The target is fungal mitochondrial monothiol glutaredoxin-5.

Target sequence: MSAVFRQSLGLLRSAPARGSLLCNPTRACFTPTYTSLTRLLSTEARAKIDSAVKSNPLVIFMKGTPDMPMCGFSRAVIQVMQVQGVKPELLKTFNCLEDQELREGIKEYSDWPTIPQVYVDGEFVGGCDIVINMHQSGELEDLLEKNGLLLPLNEEAAKAQA

Starting minibinder: SLEREARELIEELKRLLKTAKPKDRKMIEVQIKMLEKNLKIFKEKRAEFYRAMEERASEEEIMRRMNEAEQAALKLMRWMEMSRRLIKMVRAQ

The predicted pose of the binder on its target:
Amino acid sequence: MSAVFRQSLGLLRSAPARGSLLCNPTRACFTPTYTSLTRLLSTEARAKIDSAVKSNPLVIFMKGTPDMPMCGFSRAVIQVMQVQGVKPELLKTFNCLEDQELREGIKEYSDWPTIPQVYVDGEFVGGCDIVINMHQSGELEDLLEKNGLLLPLNEEAAKAQA
Amino acid sequence: SLEREARELIEELKRLLKTAKPKDRKMIEVQIKMLEKNLKIFKEKRAEFYRAMEERASEEEIMRRMNEAEQAALKLMRWMEMSRRLIKMVRAQ
């Protein structure tokens, strides 16, 4: 019979030892990892990102470009916007593969761990899965229409024929 | 008819799906799903309207059913338009 049941619960309690109580290694003065401290977004980087999302009615932070998406999630978000009929001149994108500070900064700015990230009228909308769900529910169309982002039907049909 | 056009478009998307690159399959599947859903809703609302007419329901009920069928038709048409855009984008690659 394997004694794999050696208890993770049968902790050897350490009786408080006199003279070592202040900083017990096993009860650990845990310090935050340096990794989490070094990932804080600088005031300048935050201001740049904030300006970009507030200056443009639709902003997408993606891997690659609309013509050459470098991941399937970024491709799907771009395809959704194009299928919806977003005016091409209003589709502002930033390629996070070109700028590591931007790539890490946008994750902290939005408190969202992945790319792509979509912003409408300065407000974070979501990543790929959220955008696809909004597309299916009709919420995305309502949001885009409310913000004047959609092409009229006639213009889209004319471009498709050319 | 709108129903025929929707069925033809669904079949066109299904054919496109068979030859599509992996990166395009998700969006094609989404559009097929939404066309089928909205076509079903349109057919149900249209049937309710025709039934209200046949059963000589009140004018208020007939108008309500007609409006519901019209809204379902408009939604189906929008999904058809978006699906046609996707077909063009996938084929242009």
């Amino acid at each position: 019979m394997s004694a794999v049941f050696r208890q993770s619960l049968g902790l050897l309690r350490s009786a408080p030892a006199r003279g070592s109580l202040l900083c017990n290694p096993t009860r650990a003065c845990f310090t935050p990892t340096y990794t989490s401290l070094t990932r804080l977004l600088s005031t300048e980087a935050r201001a740049k990102i904030d300006s970009a999302v507030k200056s443009n009615p639709l902003v997408i932070f993606m891997k690659g470009t609309p013509d050459m998406p470098m991941c399937g999630f970024s491709r799907a978000v771009i395809q959704v916007m194009q299928v919806q009929g977003v005016k091409p001149e209003l589709l502002k994108t930033f390629n996070c593969l070109e700028d590591q500070e931007l790539r890490e900064g946008i994750k902290e700015y939005s408190d969202w761990p992945t790319i792509p990230q979509v912003y409408v009228d300065g407000e974070f909308v979501g990543g790929c899965d959220i955008v696809i769900n909004m597309h299916q529910s009709g919420e995305l169309e309502d949001l885009l229409e409310k913000n004047g982002l959609l092409l009229p039907l006639n213009e889209e049909a004319a471009k498709a024929q050319a | 008819s709108l129903e025929r056009e929707a069925r033809e478009l669904i079949e066109e998307l299904k054919r496109l799906l068979k030859t599509a690159k992996p990166k395009d399959r998700k969006m094609i599947e989404v559009q097929i799903k939404m066309l089928e859903k909205n076509l079903k809703i349109f057919k149900e609302k249209r049937a309710e309207f025709y039934r209200a007419m046949e059963e000589r329901a009140s004018e208020e009920e007939i108008m309500r059913r007609m409006n519901e069928a019209e809204q379902a038709a408009l939604k189906l048409m929008r999904w058809m338009e978006m699906s046609r855009r996707l077909i063009k984008m996938v084929r242009a690659q």

All structures and binding effects here are computed, not measured.

What is the verdict on asparagine in place of the binder's Met34, leucine in place of Trp79 and aspartate in place of Gln93: help, hindrance or neither? Met34 (helix 2) and Trp79 (helix 3) rest on target Gln136, Trp79 also meets target His135, and the terminal Gln93 hydrogen-bonds to target Arg75. The prediction is a large hindrance, so the start remains the incumbent, our best design so far. No reliable pose emerges, perhaps because two bulky contacts shrink together.

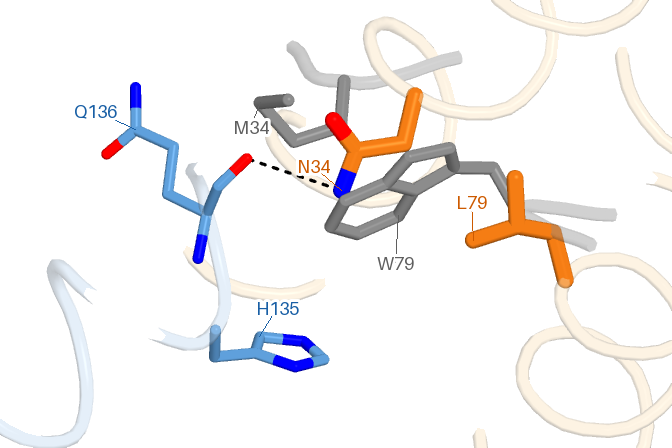
Asn34 and Leu79 near target His135 and Gln136, with old side chains gray, new ones orange and target residues blue. In every panel, a dashed line is a polar contact in that particular model; the description keeps to bonds found in a majority of the models.

Is affinity gained or lost with isoleucine in place of Lys33 and phenylalanine in place of Leu86? Lys33 grazes target Gln136, and Leu86 lies against target Val83. Predicted affinity is lost. Ile33 finds no lasting partner, while Phe86 keeps the Val83 contact but binder Arg85 no longer packs there, suggesting that the ring crowds its neighbor.

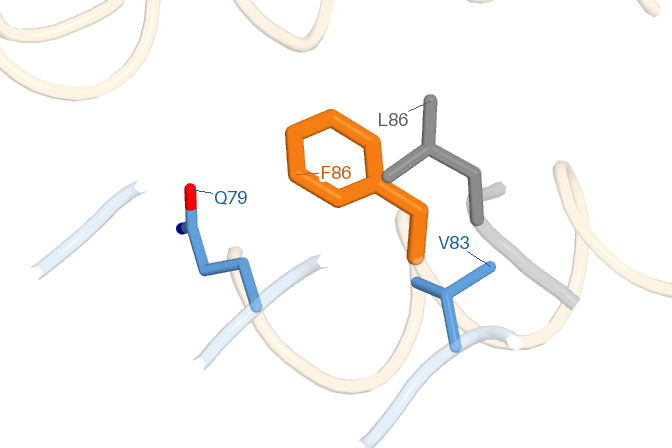
Phenylalanine in place of Leu86, beside target Gln79 and Val83.

How is the favorability of binding affected by glutamate in place of Asp24, valine in place of Met34 and tyrosine in place of Arg78? Asp24 pairs with target Arg75 and Gln79, Met34 covers target Gln136, and Arg78 hydrogen-bonds to target Gln84 and salt-bridges to target Glu141. Computed favorability drops sharply. The binder cannot be placed with confidence, plausibly in part because tyrosine cannot replace arginine's charge.

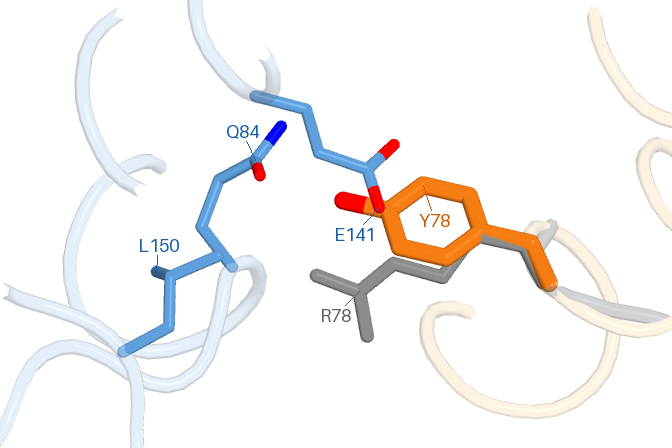
Tyr78 overlaid on the earlier pose, with target Gln84, Glu141 and Leu150.

What comes of proline in place of Asp24, lysine in place of Val30 and arginine in place of Lys88? Asp24 engages target Arg75 and Gln79, Val30 sits on target Gln136, and Lys88 has no regular partner. The result is a large reduction in predicted binding, without a dependable pose. Proline may disturb helix 2, and lysine puts charge into a packing position.

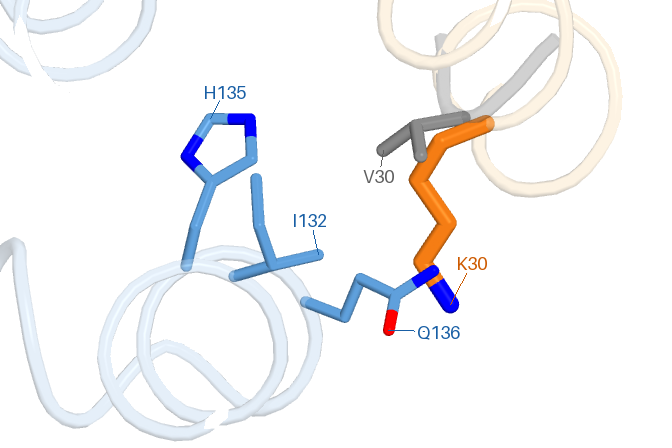
Lys30 overlaid on the earlier pose, near target Ile132, His135 and Gln136.

Is binding compromised by leucine in place of Lys23, proline in place of Arg78, glutamine in place of Glu81 and histidine in place of Arg85? On the target, Lys23 touches Arg75, Arg78 holds Gln84 and Glu141, Glu81 meets Leu153, and Arg85 bonds to Glu156 and the backbone of Val83 and Gln84. Yes, predicted binding is badly compromised. No convincing complex forms, probably because both arginines go while proline strains helix 3.

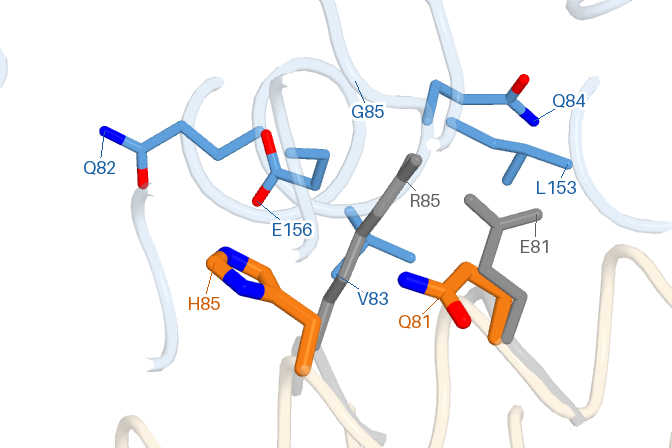
His85 and Gln81 overlaid on the earlier pose, with target Val83, Gln84, Leu153 and Glu156.

Does arginine in place of Lys23, with isoleucine in place of Val30, weaken binding? The old residues lean on target Arg75 and Gln136, respectively. No, it strengthens predicted binding, and this design becomes the incumbent. Both contacts persist, including the close approach of like charges at Arg75. Binder Met27, Arg85 and Leu86 add packing on target Val83, Gly85 and Gln79, though Arg78 loses a backbone hydrogen bond. Isoleucine's extra carbon may improve the fit, but either substitution could be responsible.

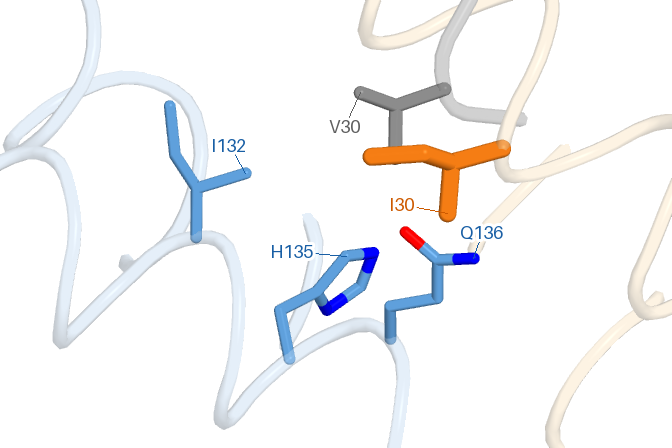
Isoleucine in place of Val30, beside target Ile132, His135 and Gln136.

Is it a help or a hindrance to put methionine in place of both Ala73 and Leu74, aspartate in place of Arg78 and tryptophan in place of Met89? Ala73 has no stable contact, Leu74 brushes target Leu153, Arg78 engages target Glu141 and Leu153, and Met89 meets target Gln79 and Gln82. A large hindrance is predicted, with no trustworthy pose. Repulsion between Asp78 and target Glu141 is one likely contributor.

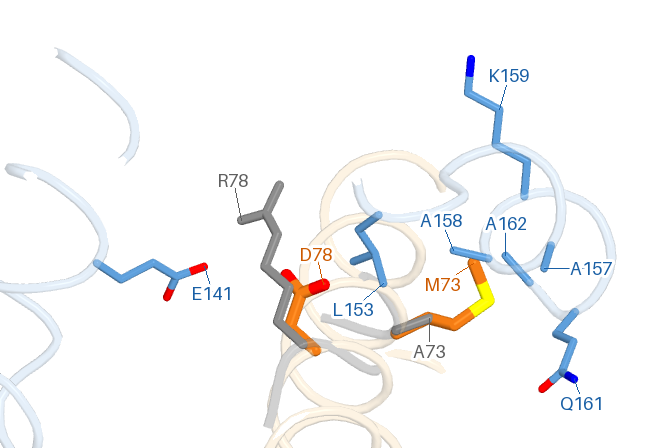
Asp78 and Met73 overlaid on the earlier pose, with target Glu141, Leu153 and Gln161.

Does affinity rise or fall with asparagine in place of Met27, serine in place of Met82, leucine in place of Arg85 and tyrosine in place of Gln93? The first three surround target Val83, and Gln93 bonds to target Arg75. Modelled affinity falls steeply. The pose becomes uncertain, probably because small polar residues cover Val83 poorly and leucine cannot supply arginine's hydrogen bonds.

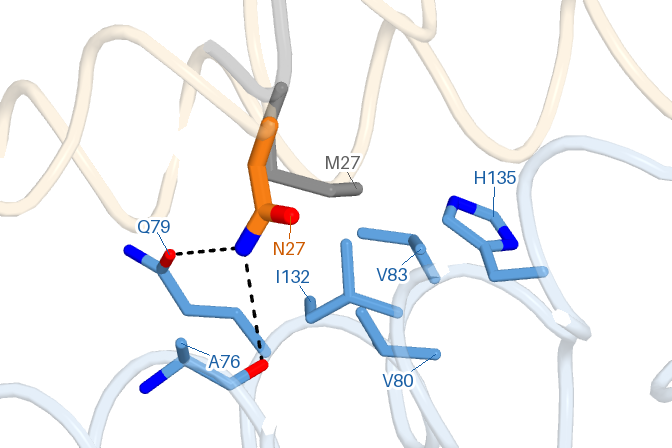
Asparagine in place of Met27, among target Val80, Val83 and His135.

What happens to the favorability of binding with leucine in place of Ile30, asparagine in place of Met34 and aspartate in place of Glu70? Ile30 and Met34 press on target Gln136, while Glu70 has no steady partner. It goes far down in the prediction. Leu30 still meets Gln136, but Asn34 hardly reaches it, and the binder loses the Met27 contact with target Val83 and the Leu86 contact with target Gln79. Looser packing may outweigh the bonds Arg78 regains to target Gln84.

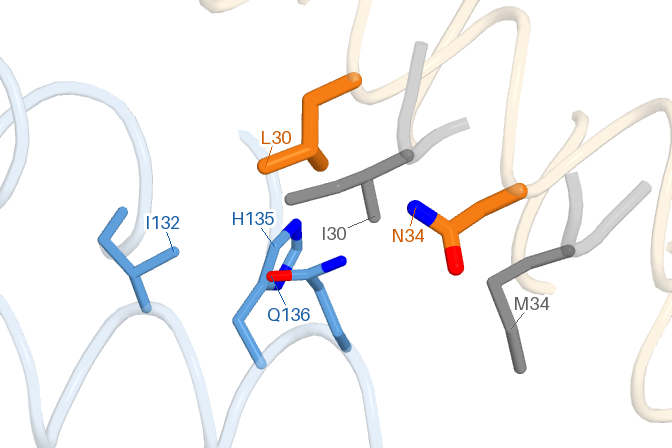
Leu30 and Asn34 beside target Ile132, His135 and Gln136.

What is the outcome of alanine in place of Asp24, phenylalanine in place of Ile30 and arginine in place of Lys75? Asp24 and Lys75 form salt bridges with target Arg75 and Glu141, and Ile30 rests on target Gln136. This step brings a large computed reduction in binding and no settled pose. The ring may be too big for position 30, though its effect is not isolated.

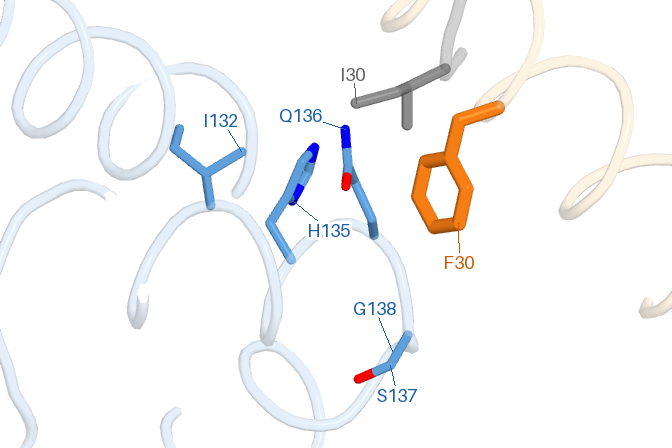
Phenylalanine in place of Ile30, near target Ile132, His135 and Gln136.

Do threonine in place of Ile30, serine in place of Gln31 and tyrosine in place of Leu74 compromise binding? Ile30 contacts target Gln136, Gln31 hydrogen-bonds to target His135, and Leu74 skims target Leu153. Yes, predicted binding suffers. Thr30 packs against target His135 and Gln136, and Tyr74 against Leu153, but serine appears too short to keep the His135 bond.

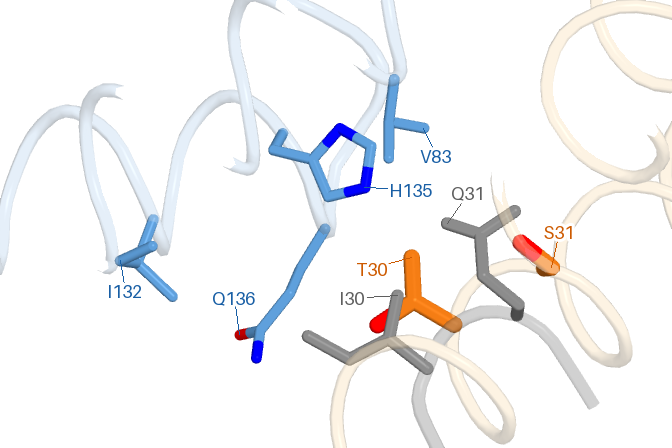
Thr30 and Ser31 with target Val83, Ile132, His135 and Gln136.

Is binding weakened by glutamate in place of Lys33, asparagine in place of Met34 and lysine in place of Arg46? Lys33 only grazes target Gln136, Met34 lies against it, and Arg46 makes no lasting contact. No, it is predicted to strengthen, giving a new incumbent. Glu33 hydrogen-bonds to Gln136, Asn34 bonds to its backbone, and Ile30 gains target His135. Asn34 also appeared in two losing steps, so its value probably depends on the accompanying substitutions.

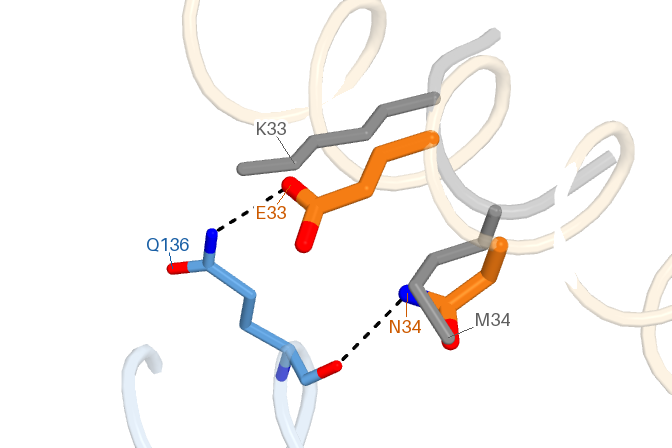
Asn34 and Glu33 beside target Gln136.

What is the verdict on tyrosine in place of both Phe42 and Met82, phenylalanine in place of Tyr50 and aspartate in place of Glu70? Only Met82 consistently touches the target, at Val83 and Gln84. In the model, they are a large hindrance. Tyr82 adds hydrogen bonds to target Gln84 and Glu141 and reaches target His135, but binder Met27 and Ile30 both lose His135. The new bonds may come at the expense of better packing.

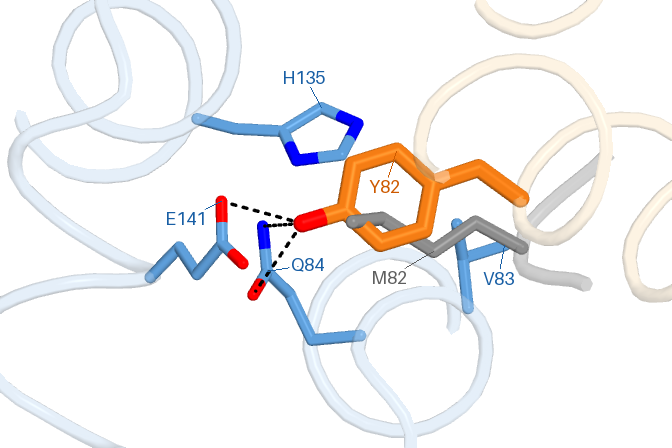
Tyrosine in place of Met82, among target Val83, Gln84, His135 and Glu141.

Does the binder gain or lose affinity with asparagine in place of Asp24, leucine in place of Ala69, alanine in place of Trp79 and valine in place of Arg85? On the target, Asp24 holds Arg75 and Gln79, Trp79 covers His135, and Arg85 grips the Val83 and Gln84 backbone; Ala69 has no regular contact. It loses much of its predicted affinity. Asn24 just brushes Gln79, Ala79 loses contact, Val85 keeps only Val83 packing, and the pose shifts. Removing several supports at once likely unseats the binder.

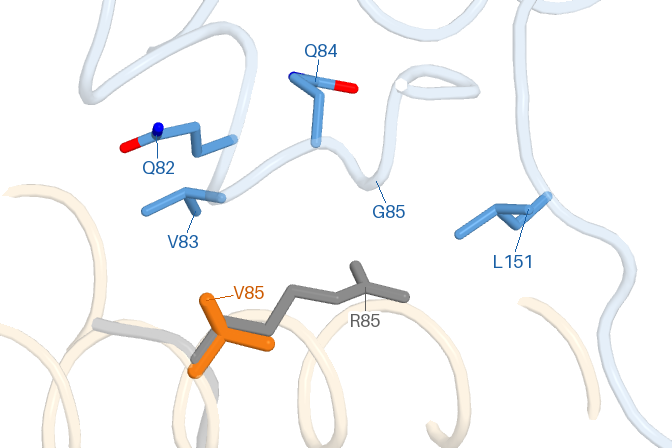
Valine in place of Arg85, near target Val83, Gln84 and Gly85.

How does the favorability of binding respond to glutamine in place of Glu33, leucine in place of Ala73, threonine in place of Arg85 and alanine in place of Leu86? Glu33 bonds to target Gln136, Ala73 skims target Gln161, Arg85 holds the target backbone, and Leu86 meets target Gln79 and Val83. It is predicted to go down sharply. Gln33 keeps its bond and Leu73 has no partner, but Thr85 loses the backbone bonds and Ala86 scarcely reaches Val83, making those two the likelier causes.

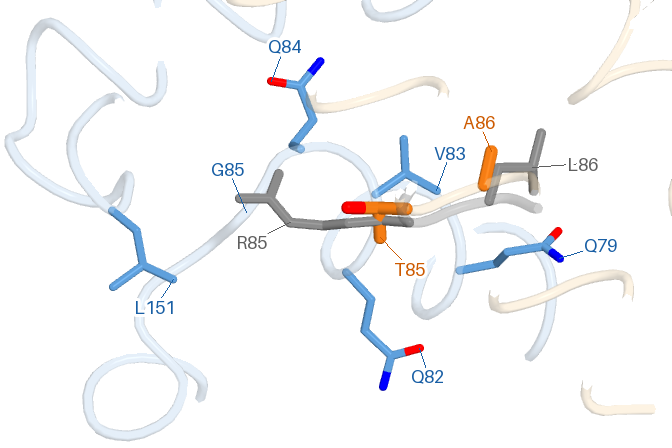
Thr85 and Ala86 beside target Gln79, Val83 and Gln84.

What results from arginine in place of both Ile30 and Glu70, glutamine in place of Phe42 and glutamate in place of Arg78? Ile30 sits on target His135 and Gln136, Arg78 salt-bridges to target Glu141 and Glu145, and the others lack steady contacts. Expected binding is greatly reduced, with no credible pose. Glu78 probably repels the acidic patch, and Arg30 may fit poorly.

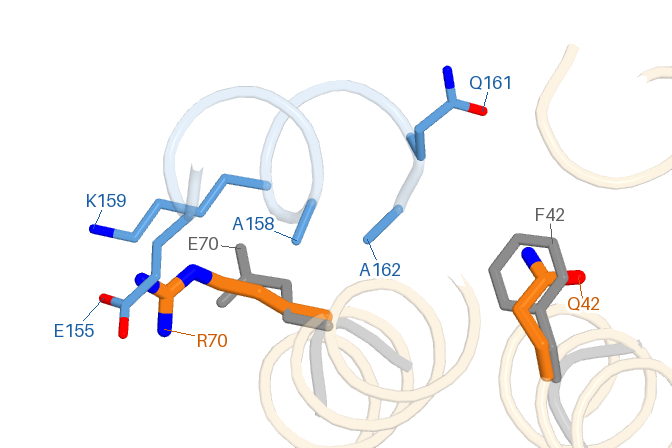
Arg70 and Gln42 overlaid on the earlier pose, with target Glu155, Lys159 and Ala162.

Is binding compromised by arginine in place of Lys26, isoleucine in place of both Leu74 and Met89, and valine in place of Met77? On the target, Lys26 grazes Ile132 and Gln136, Leu74 brushes Leu153, Met77 meets Ala157, and Met89 touches Gln79 and Gln82. It isn't; predicted binding strengthens, and this becomes the incumbent. Arg26 packs against target Ile132 and hydrogen-bonds to target Asn133. Ile74 reaches target Glu155 and Lys159, Val77 meets target Leu153 and Ala158, and Ile89 keeps Gln82. Arg78 adds a salt bridge to Glu155. Broader contact with the target's C-terminal stretch may help, though no substitution earns sole credit.

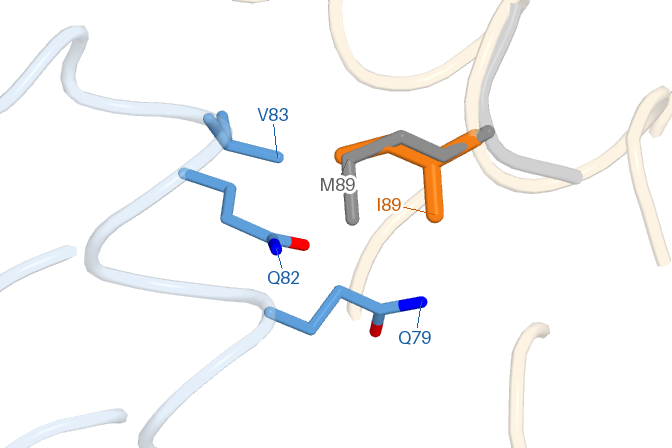
Isoleucine in place of Met89, near target Gln79, Gln82 and Val83.

Do asparagine in place of Asp24 and leucine in place of Met27 weaken binding? Asp24 bonds to target Arg75 and Gln79, while Met27 spans target Val80, Val83 and His135. No, predicted binding looks about the same, and the incumbent stays. Asn24 hardly touches Gln79, and Leu27 retains only Val80. The contacts do not explain why these losses cost so little.

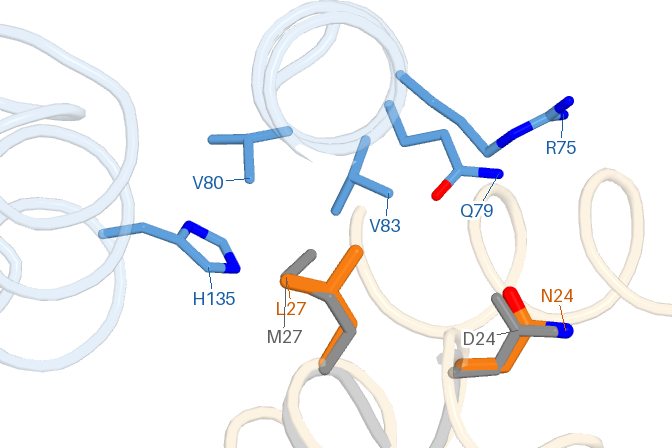
Leu27 and Asn24 with target Arg75, Gln79, Val80, Val83 and His135.

The best design carries Arg23, Arg26, Ile30, Glu33, Asn34, Lys46, Ile74, Val77 and Ile89. It is predicted to bind far better than the start, with a confidently modelled interface.

Final sequence: SLEREARELIEELKRLLKTAKPRDRRMIEIQIENLEKNLKIFKEKKAEFYRAMEERASEEEIMRRMNEAEQAAIKLVRWMEMSRRLIKIVRAQ

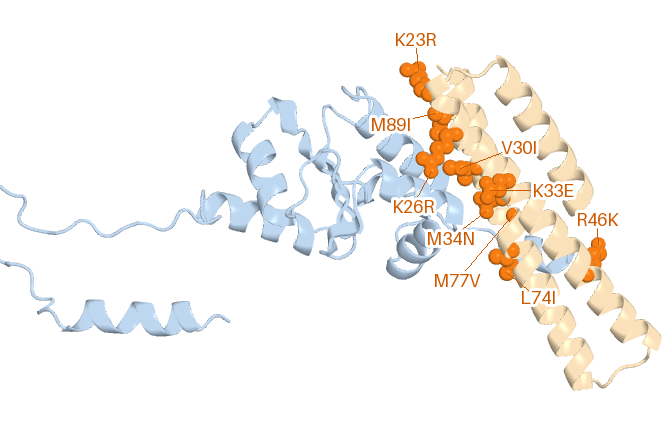
The final complex, with the target pale blue, the binder pale orange and side chains changed from the start as orange spheres.

The predictions favor a binder that covers target Val83 and His135 with nonpolar side chains: methionine or perhaps leucine at 27, isoleucine at 30, and Trp79, Met82 and Leu86. Around these, they favor hydrogen bonds from Arg26 to target Asn133, Gln31 to target His135, Glu33 and Asn34 to target Gln136, and Arg85 to the target backbone at Val83 and Gln84. Positive Lys75 and Arg78 suit the acidic patch around target Glu141, while branched Ile74 and Val77 suit the target's C-terminal stretch. The Asp24 salt bridge looks dispensable, at least alongside Leu27.

Because substitutions come in groups, warnings about single positions remain inferences. Still, predicted binding falls in every step that replaces Arg78, Trp79 or Arg85, introduces a helix proline, puts a charge at binder position 30, or places an aromatic ring at 30, 82 or 86.